# Mutating an antibody Fv against a LuxR-type protein

The target is an HTH luxR-type domain-containing protein from a Gemmatimonadota bacterium.

Target sequence: MTRIAIVASSEKLRSSLAAALRASDDFEVVGVAASSAGVPPSADIVLVARGAELSPTGRQPTSGEVVGTTLSNREREILALLADGLVNKQIAARLGISTNTVKTHLELLFDKLGVATRAEAVATGVKRGLLLL

Starting Fv, numbered sequentially along each chain: VH: QVQLQQSAAELARPGASVKMSCKASGYTFTDYNMHWIKQRPGQGLEWIGYIDPDDGDTEYNQKFRDKTTLTADKSSSTAYMQLSSLTSEDSAVYYCARADEDDPESEYWGQGTLVTVSA VL: QAVVTQESALTTSPGETVTLTCRSSTGVSITRYVVNWVQEKPDHLFTGLIGGTSNRFPGVPARFSGSLIGDKAALTITGAQTEDEAIYFCALTRLDKWVFGGGTKLTVL

Every structure and outcome here is a computed prediction, with no measured affinity behind it.

## Variant 1: H:D57I/H:E101S

What happens when the heavy chain (H:) loses acids in CDR-H2 and CDR-H3?

Prediction: H:D57I/H:E101S leaves modelled binding about the same. H:D57 forms a salt bridge with target K103 (target residues carry no prefix), whereas isoleucine only grazes T99 and N100. Serine loses H:E101's faint contact with A116 and T117. H:E59's bridge to K103 also goes, but new bridges to K89, K103 and R118 may compensate. The starting design remains the template, the best so far, on which each variant is built.

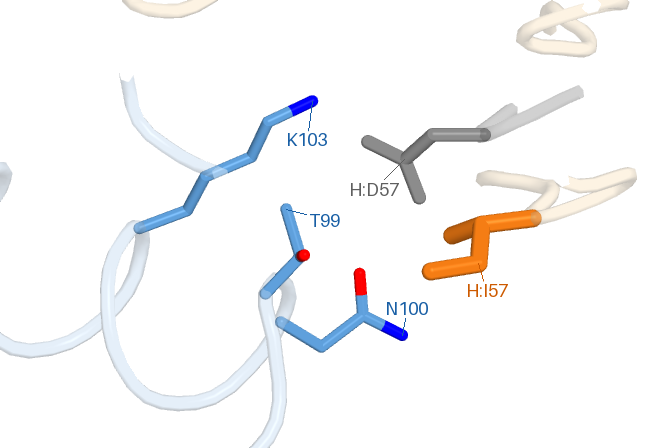
H:D57I beside T99, N100 and K103, with the old side chain gray, the new orange and target residues blue. Each close-up shows one of several predicted models, with close polar atoms joined by dashes; a bond that most other predictions lack is treated as absent in the text.

## Variant 2: H:E101V/L:Y33F

What about valine in CDR-H3, with a hydroxyl removed from CDR-L1 of the light chain (L:)?

Prediction: With H:E101V/L:Y33F, predicted binding hardly changes, and the template stays. Both positions are peripheral in this pose: H:V101 brushes T117, and either ring at L:33 just reaches A116.

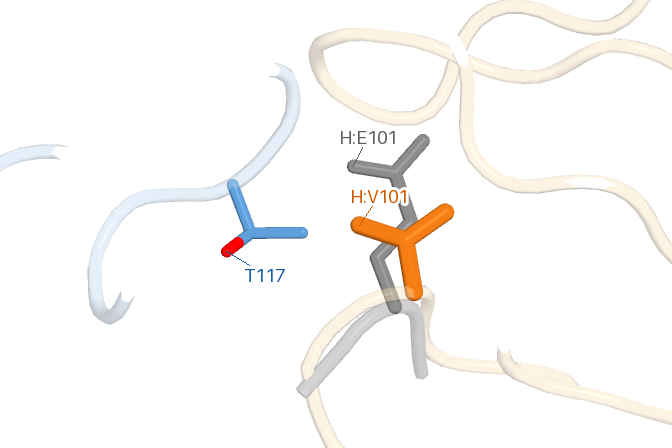
H:E101V near T117, with the old binder overlaid on the new pose.

## Variant 3: H:E101D/L:R32Q

Suppose that CDR-H3 acid is shortened while a CDR-L1 arginine turns neutral?

Prediction: H:E101D/L:R32Q is predicted to improve binding and becomes the template. Glutamine keeps the arginine's packing against G114 but gives up its salt bridge and hydrogen bond to D111. H:D101 only skims T117. These contacts do not explain the gain, and neither mutation can be credited alone.

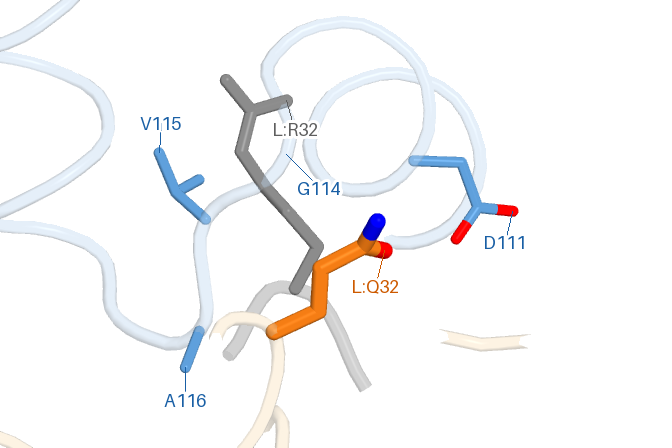
L:R32Q with D111, G114, V115 and A116.

## Variant 4: L:T31S

Does a methyl group on the neighbouring CDR-L1 residue matter?

Prediction: L:T31S leaves the modelled interaction essentially unchanged. Neither threonine nor serine keeps a lasting contact with the target, and the template retains threonine.

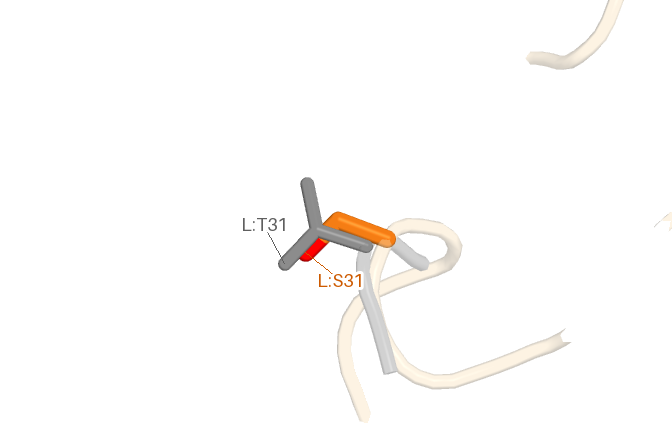
L:T31S, with no target residue close enough to draw.

## Variant 5: H:D103E

What does lengthening another CDR-H3 acid do?

Prediction: The modelled interaction gets stronger with H:D103E, which joins the template. The pose shifts, and a glancing contact with S16 becomes one with R118. H:D101 now hydrogen-bonds to N88 and pairs with K103, while H:D52 pairs with K89. H:D57 and H:E59 lose their bridges to K103, and H:D55 leaves K89. The benefit probably comes from this rearrangement more than from the glutamate's own contact.

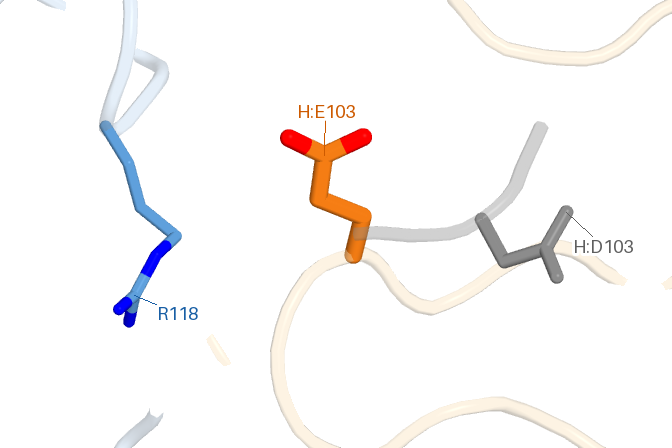
H:D103E near R118, with the old binder overlaid on the new pose.

## Variant 6: L:L95I

Can the target tell leucine from isoleucine in CDR-L3?

Prediction: L:L95I makes predicted binding stronger and is carried forward. Isoleucine lies against L106, E107 and F110, as leucine does, and also reaches K103. Branching nearer the backbone may fit this helical surface better. Elsewhere, H:D57 gains a hydrogen bond to N100.

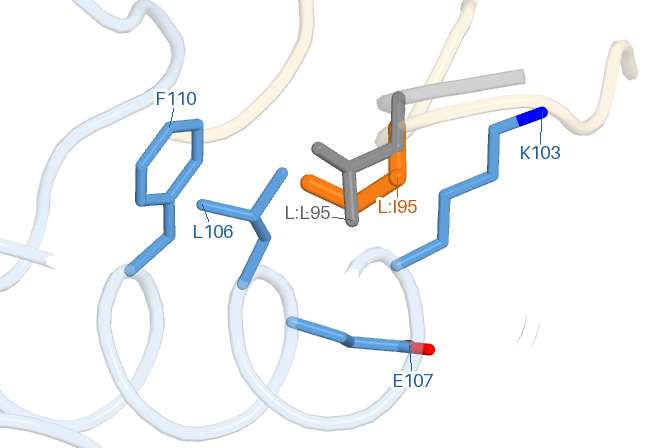
L:L95I with K103, L106, E107 and F110.

## Variant 7: H:D101T/H:E103W

What if threonine and tryptophan replace two CDR-H3 acids?

Prediction: H:D101T/H:E103W is predicted to impair binding greatly, so the template stands. Tryptophan rests against R118, but threonine loses the aspartate's hydrogen bonds to N88 and its bridge to K103. That loss is a plausible cause, though the mutations are not tested separately.

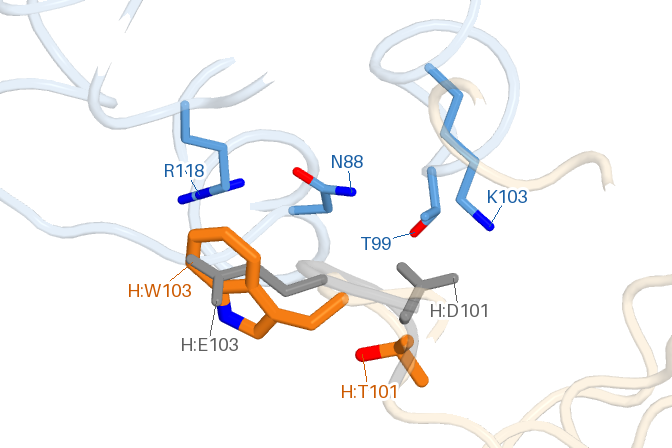
H:D101T/H:E103W with N88, T99, K103 and R118.

## Variant 8: H:D102W/L:Y33F

How does tryptophan fare between those acids, alongside phenylalanine in CDR-L1?

Prediction: H:D102W/L:Y33F is less likely to bind, by the model, and is set aside. H:D102 sits against V87, hydrogen-bonds to N88 and pairs with R118. In a shifted pose, tryptophan spreads over a patch including L13, L17, L82 and V87, and both it and H:D101 lack the bonds to N88. L:33 still just grazes A116, so the lost polar network is the likelier explanation.

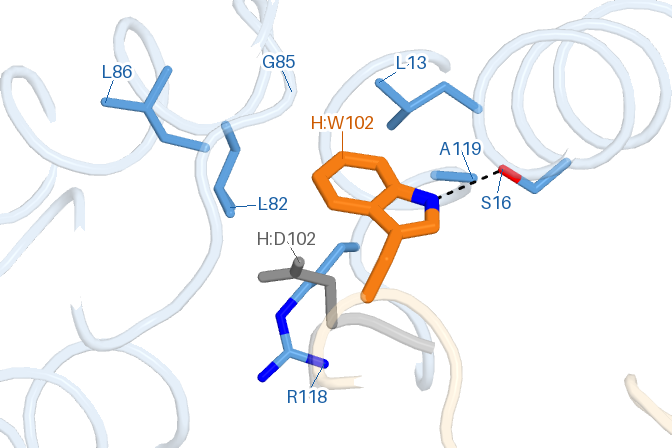
H:D102W among L13, S16, L82 and R118, with the old binder overlaid on the new pose.

## Variant 9: H:E59W

And tryptophan in CDR-H2?

Prediction: Modelled binding is weaker with H:E59W, and glutamate stays. The ring presses against N100, which glutamate only brushes, while H:D57 loses its hydrogen bond there. A bulky aromatic may suit this polar spot poorly.

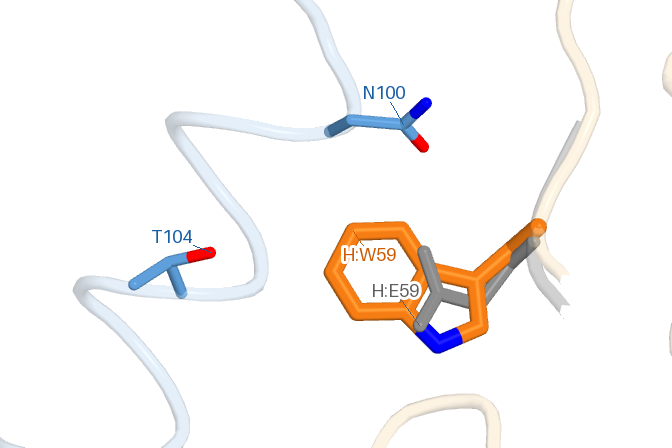
H:E59W near N100 and T104, with the old binder overlaid on the new pose.

## Variant 10: H:D102Y/L:I95Y

What follows from putting tyrosine into both CDR3 loops?

Prediction: By the model, H:D102Y/L:I95Y is far less likely to bind, and the template is unchanged. The mutations replace the aspartate holding N88 and R118 and the isoleucine against L106 and F110. The variant cannot be placed reliably, so its contacts are unknown.

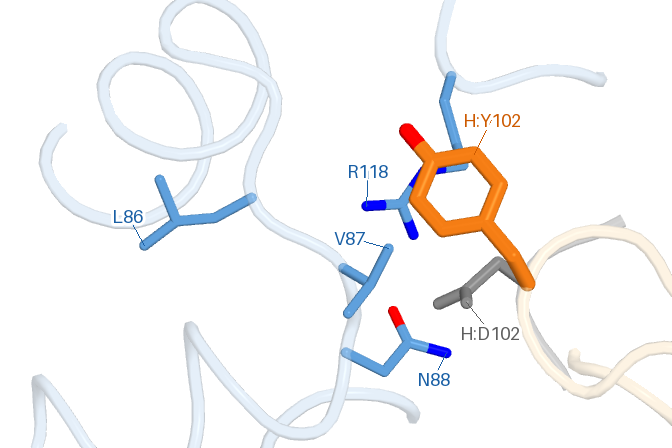
H:D102Y near L86, V87, N88 and R118, with the variant overlaid on the template's pose.

## Variant 11: L:D96E

How does the interface respond to a longer acid in CDR-L3?

Prediction: The modelled interaction gets much weaker with L:D96E, which is dropped. Aspartate simply rests against K103, whereas glutamate forms a salt bridge with it. H:Y50 gains a hydrogen bond to N100, and L:R94 loses one to the V115 backbone. The extra length may disturb the loop, but the contacts do not readily explain so large an effect.

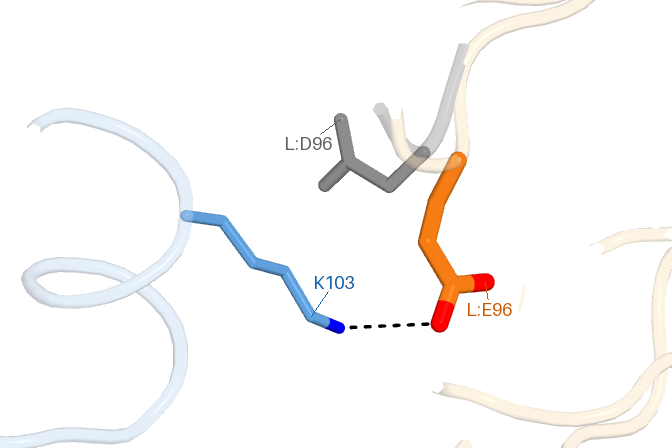
L:D96E beside K103.

## Variant 12: H:D102Y

What does the CDR-H3 tyrosine do alone?

Prediction: H:D102Y is predicted to impair binding severely, and aspartate stays. Tyrosine contacts L13, G85, L86, V87 and R118 and hydrogen-bonds to the L82 backbone. However, the R118 salt bridge disappears, along with the bonds from H:101 and H:102 to N88. As with tryptophan, broader packing apparently cannot replace that network.

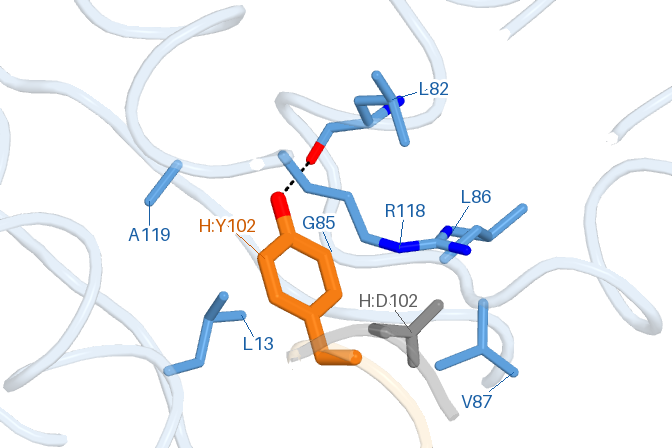
H:D102Y among L13, L82, V87 and R118, with the old binder overlaid on the new pose.

## Variant 13: H:D101Y/L:Y33V

What if tyrosine goes one position earlier, with valine in CDR-L1?

Prediction: Predicted binding is far weaker for H:D101Y/L:Y33V, and neither mutation is kept. Tyrosine lies against K89 and hydrogen-bonds to it, giving up the aspartate's links to N88 and K103. Valine still skims A116, while the H:D57–N100 and L:R94–V115 bonds vanish. As in variant 7, losing H:D101 is a likely but unisolated cause.

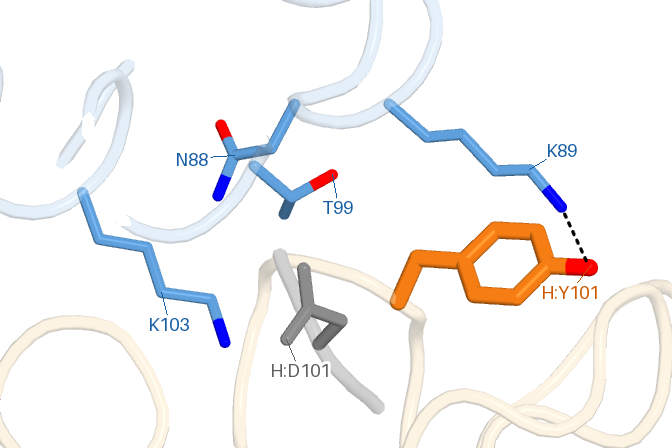
H:D101Y with N88, K89, T99 and K103.

## Variant 14: H:Y50L/L:I95L

Suppose leucine replaces a CDR-H2 tyrosine and also returns to CDR-L3?

Prediction: H:Y50L/L:I95L makes the modelled interaction much weaker, so the template holds. H:L50 has no hydroxyl to bond with K103 and makes no lasting contact. L:L95 keeps L106, E107 and F110 but also loses K103. Variant 6 suggests that the reversion costs something, while the share due to H:Y50L is uncertain.

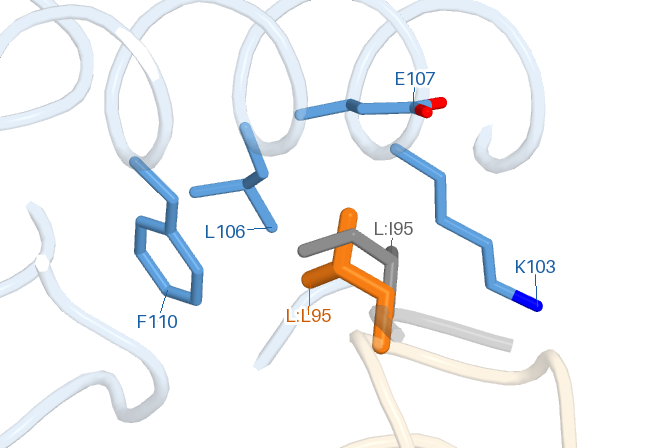
L:I95L with K103, L106, E107 and F110.

## Variant 15: L:I95D/L:D96Q

What happens if the CDR-L3 acid moves back one place, leaving glutamine behind?

Prediction: L:I95D/L:D96Q is much less likely to bind, by the model, and is not adopted. No dependable pose emerges. Both original residues lean against K103, and a carboxylate where isoleucine meets L106, F110 and acidic E107 could be unfavorable, though that is only an inference.

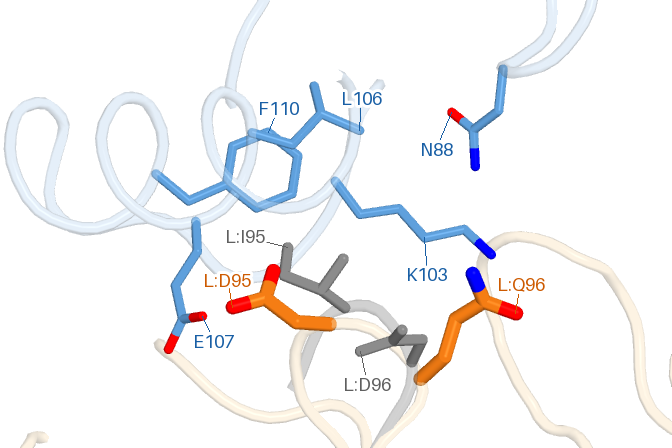
L:I95D/L:D96Q near K103, L106, E107 and F110, with the variant overlaid on the template's pose.

## Variant 16: H:D57Q

What does a neutral amide do in place of a CDR-H2 acid?

Prediction: With H:D57Q, expected binding is about level, and the template stays. A hydrogen bond to N100 gives way to one with T99, apparently an even trade.

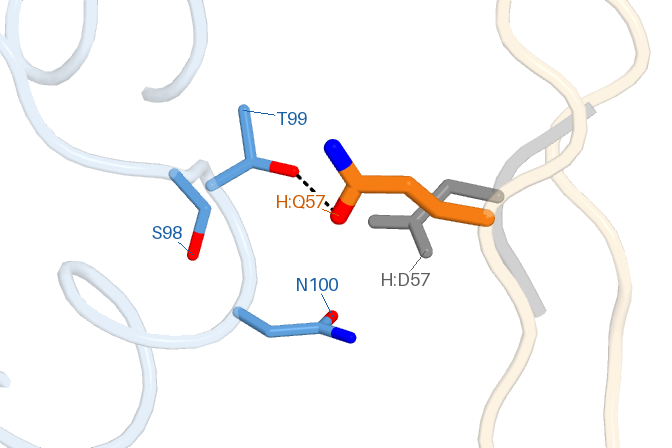
H:D57Q with S98, T99 and N100.

## The resulting design

The best design is variant 6, carrying H:E101D/H:D103E/L:R32Q/L:L95I. Its predicted binding is far stronger than the starting design's, and its interface is modelled with moderate confidence.

Final sequence: VH: QVQLQQSAAELARPGASVKMSCKASGYTFTDYNMHWIKQRPGQGLEWIGYIDPDDGDTEYNQKFRDKTTLTADKSSSTAYMQLSSLTSEDSAVYYCARADDDEPESEYWGQGTLVTVSA VL: QAVVTQESALTTSPGETVTLTCRSSTGVSITQYVVNWVQEKPDHLFTGLIGGTSNRFPGVPARFSGSLIGDKAALTITGAQTEDEAIYFCALTRIDKWVFGGGTKLTVL

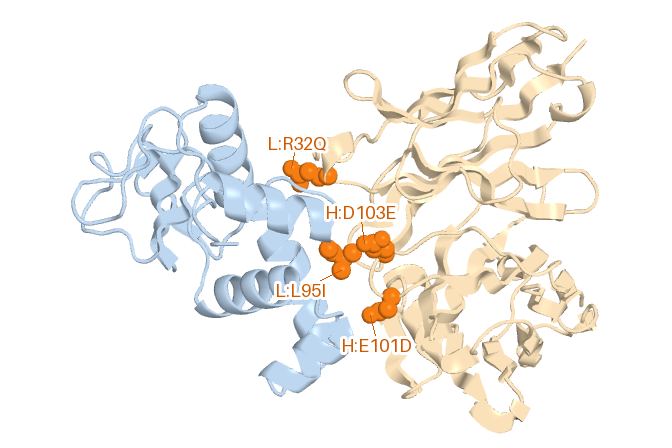
The final complex, with the target pale blue, the binder pale orange and side chains that differ from the start as orange spheres.

## What this target wants

The predictions favor short acids at H:101 and H:102, which hydrogen-bond to N88 and pair with K103 and R118 respectively, alongside glutamate at H:103. In CDR-H2, H:D52 and H:D54 pair with K89, and H:Y50 bonds to K103. In CDR-L3, the favored arrangement has isoleucine at L:95 against L106 and F110, aspartate at L:96 beside K103, and L:R94 bridging to D111. H:57 tolerates glutamine, and L:31 tolerates serine.

The predictions disfavor aromatics at H:102, tryptophan at H:59, glutamate at L:96, and the tested pairs that remove H:D101, H:Y50 or L:I95. Extra packing or a new salt bridge does not by itself improve modelled binding, and every variant that loses hydrogen bonds to N88 is predicted to bind more weakly.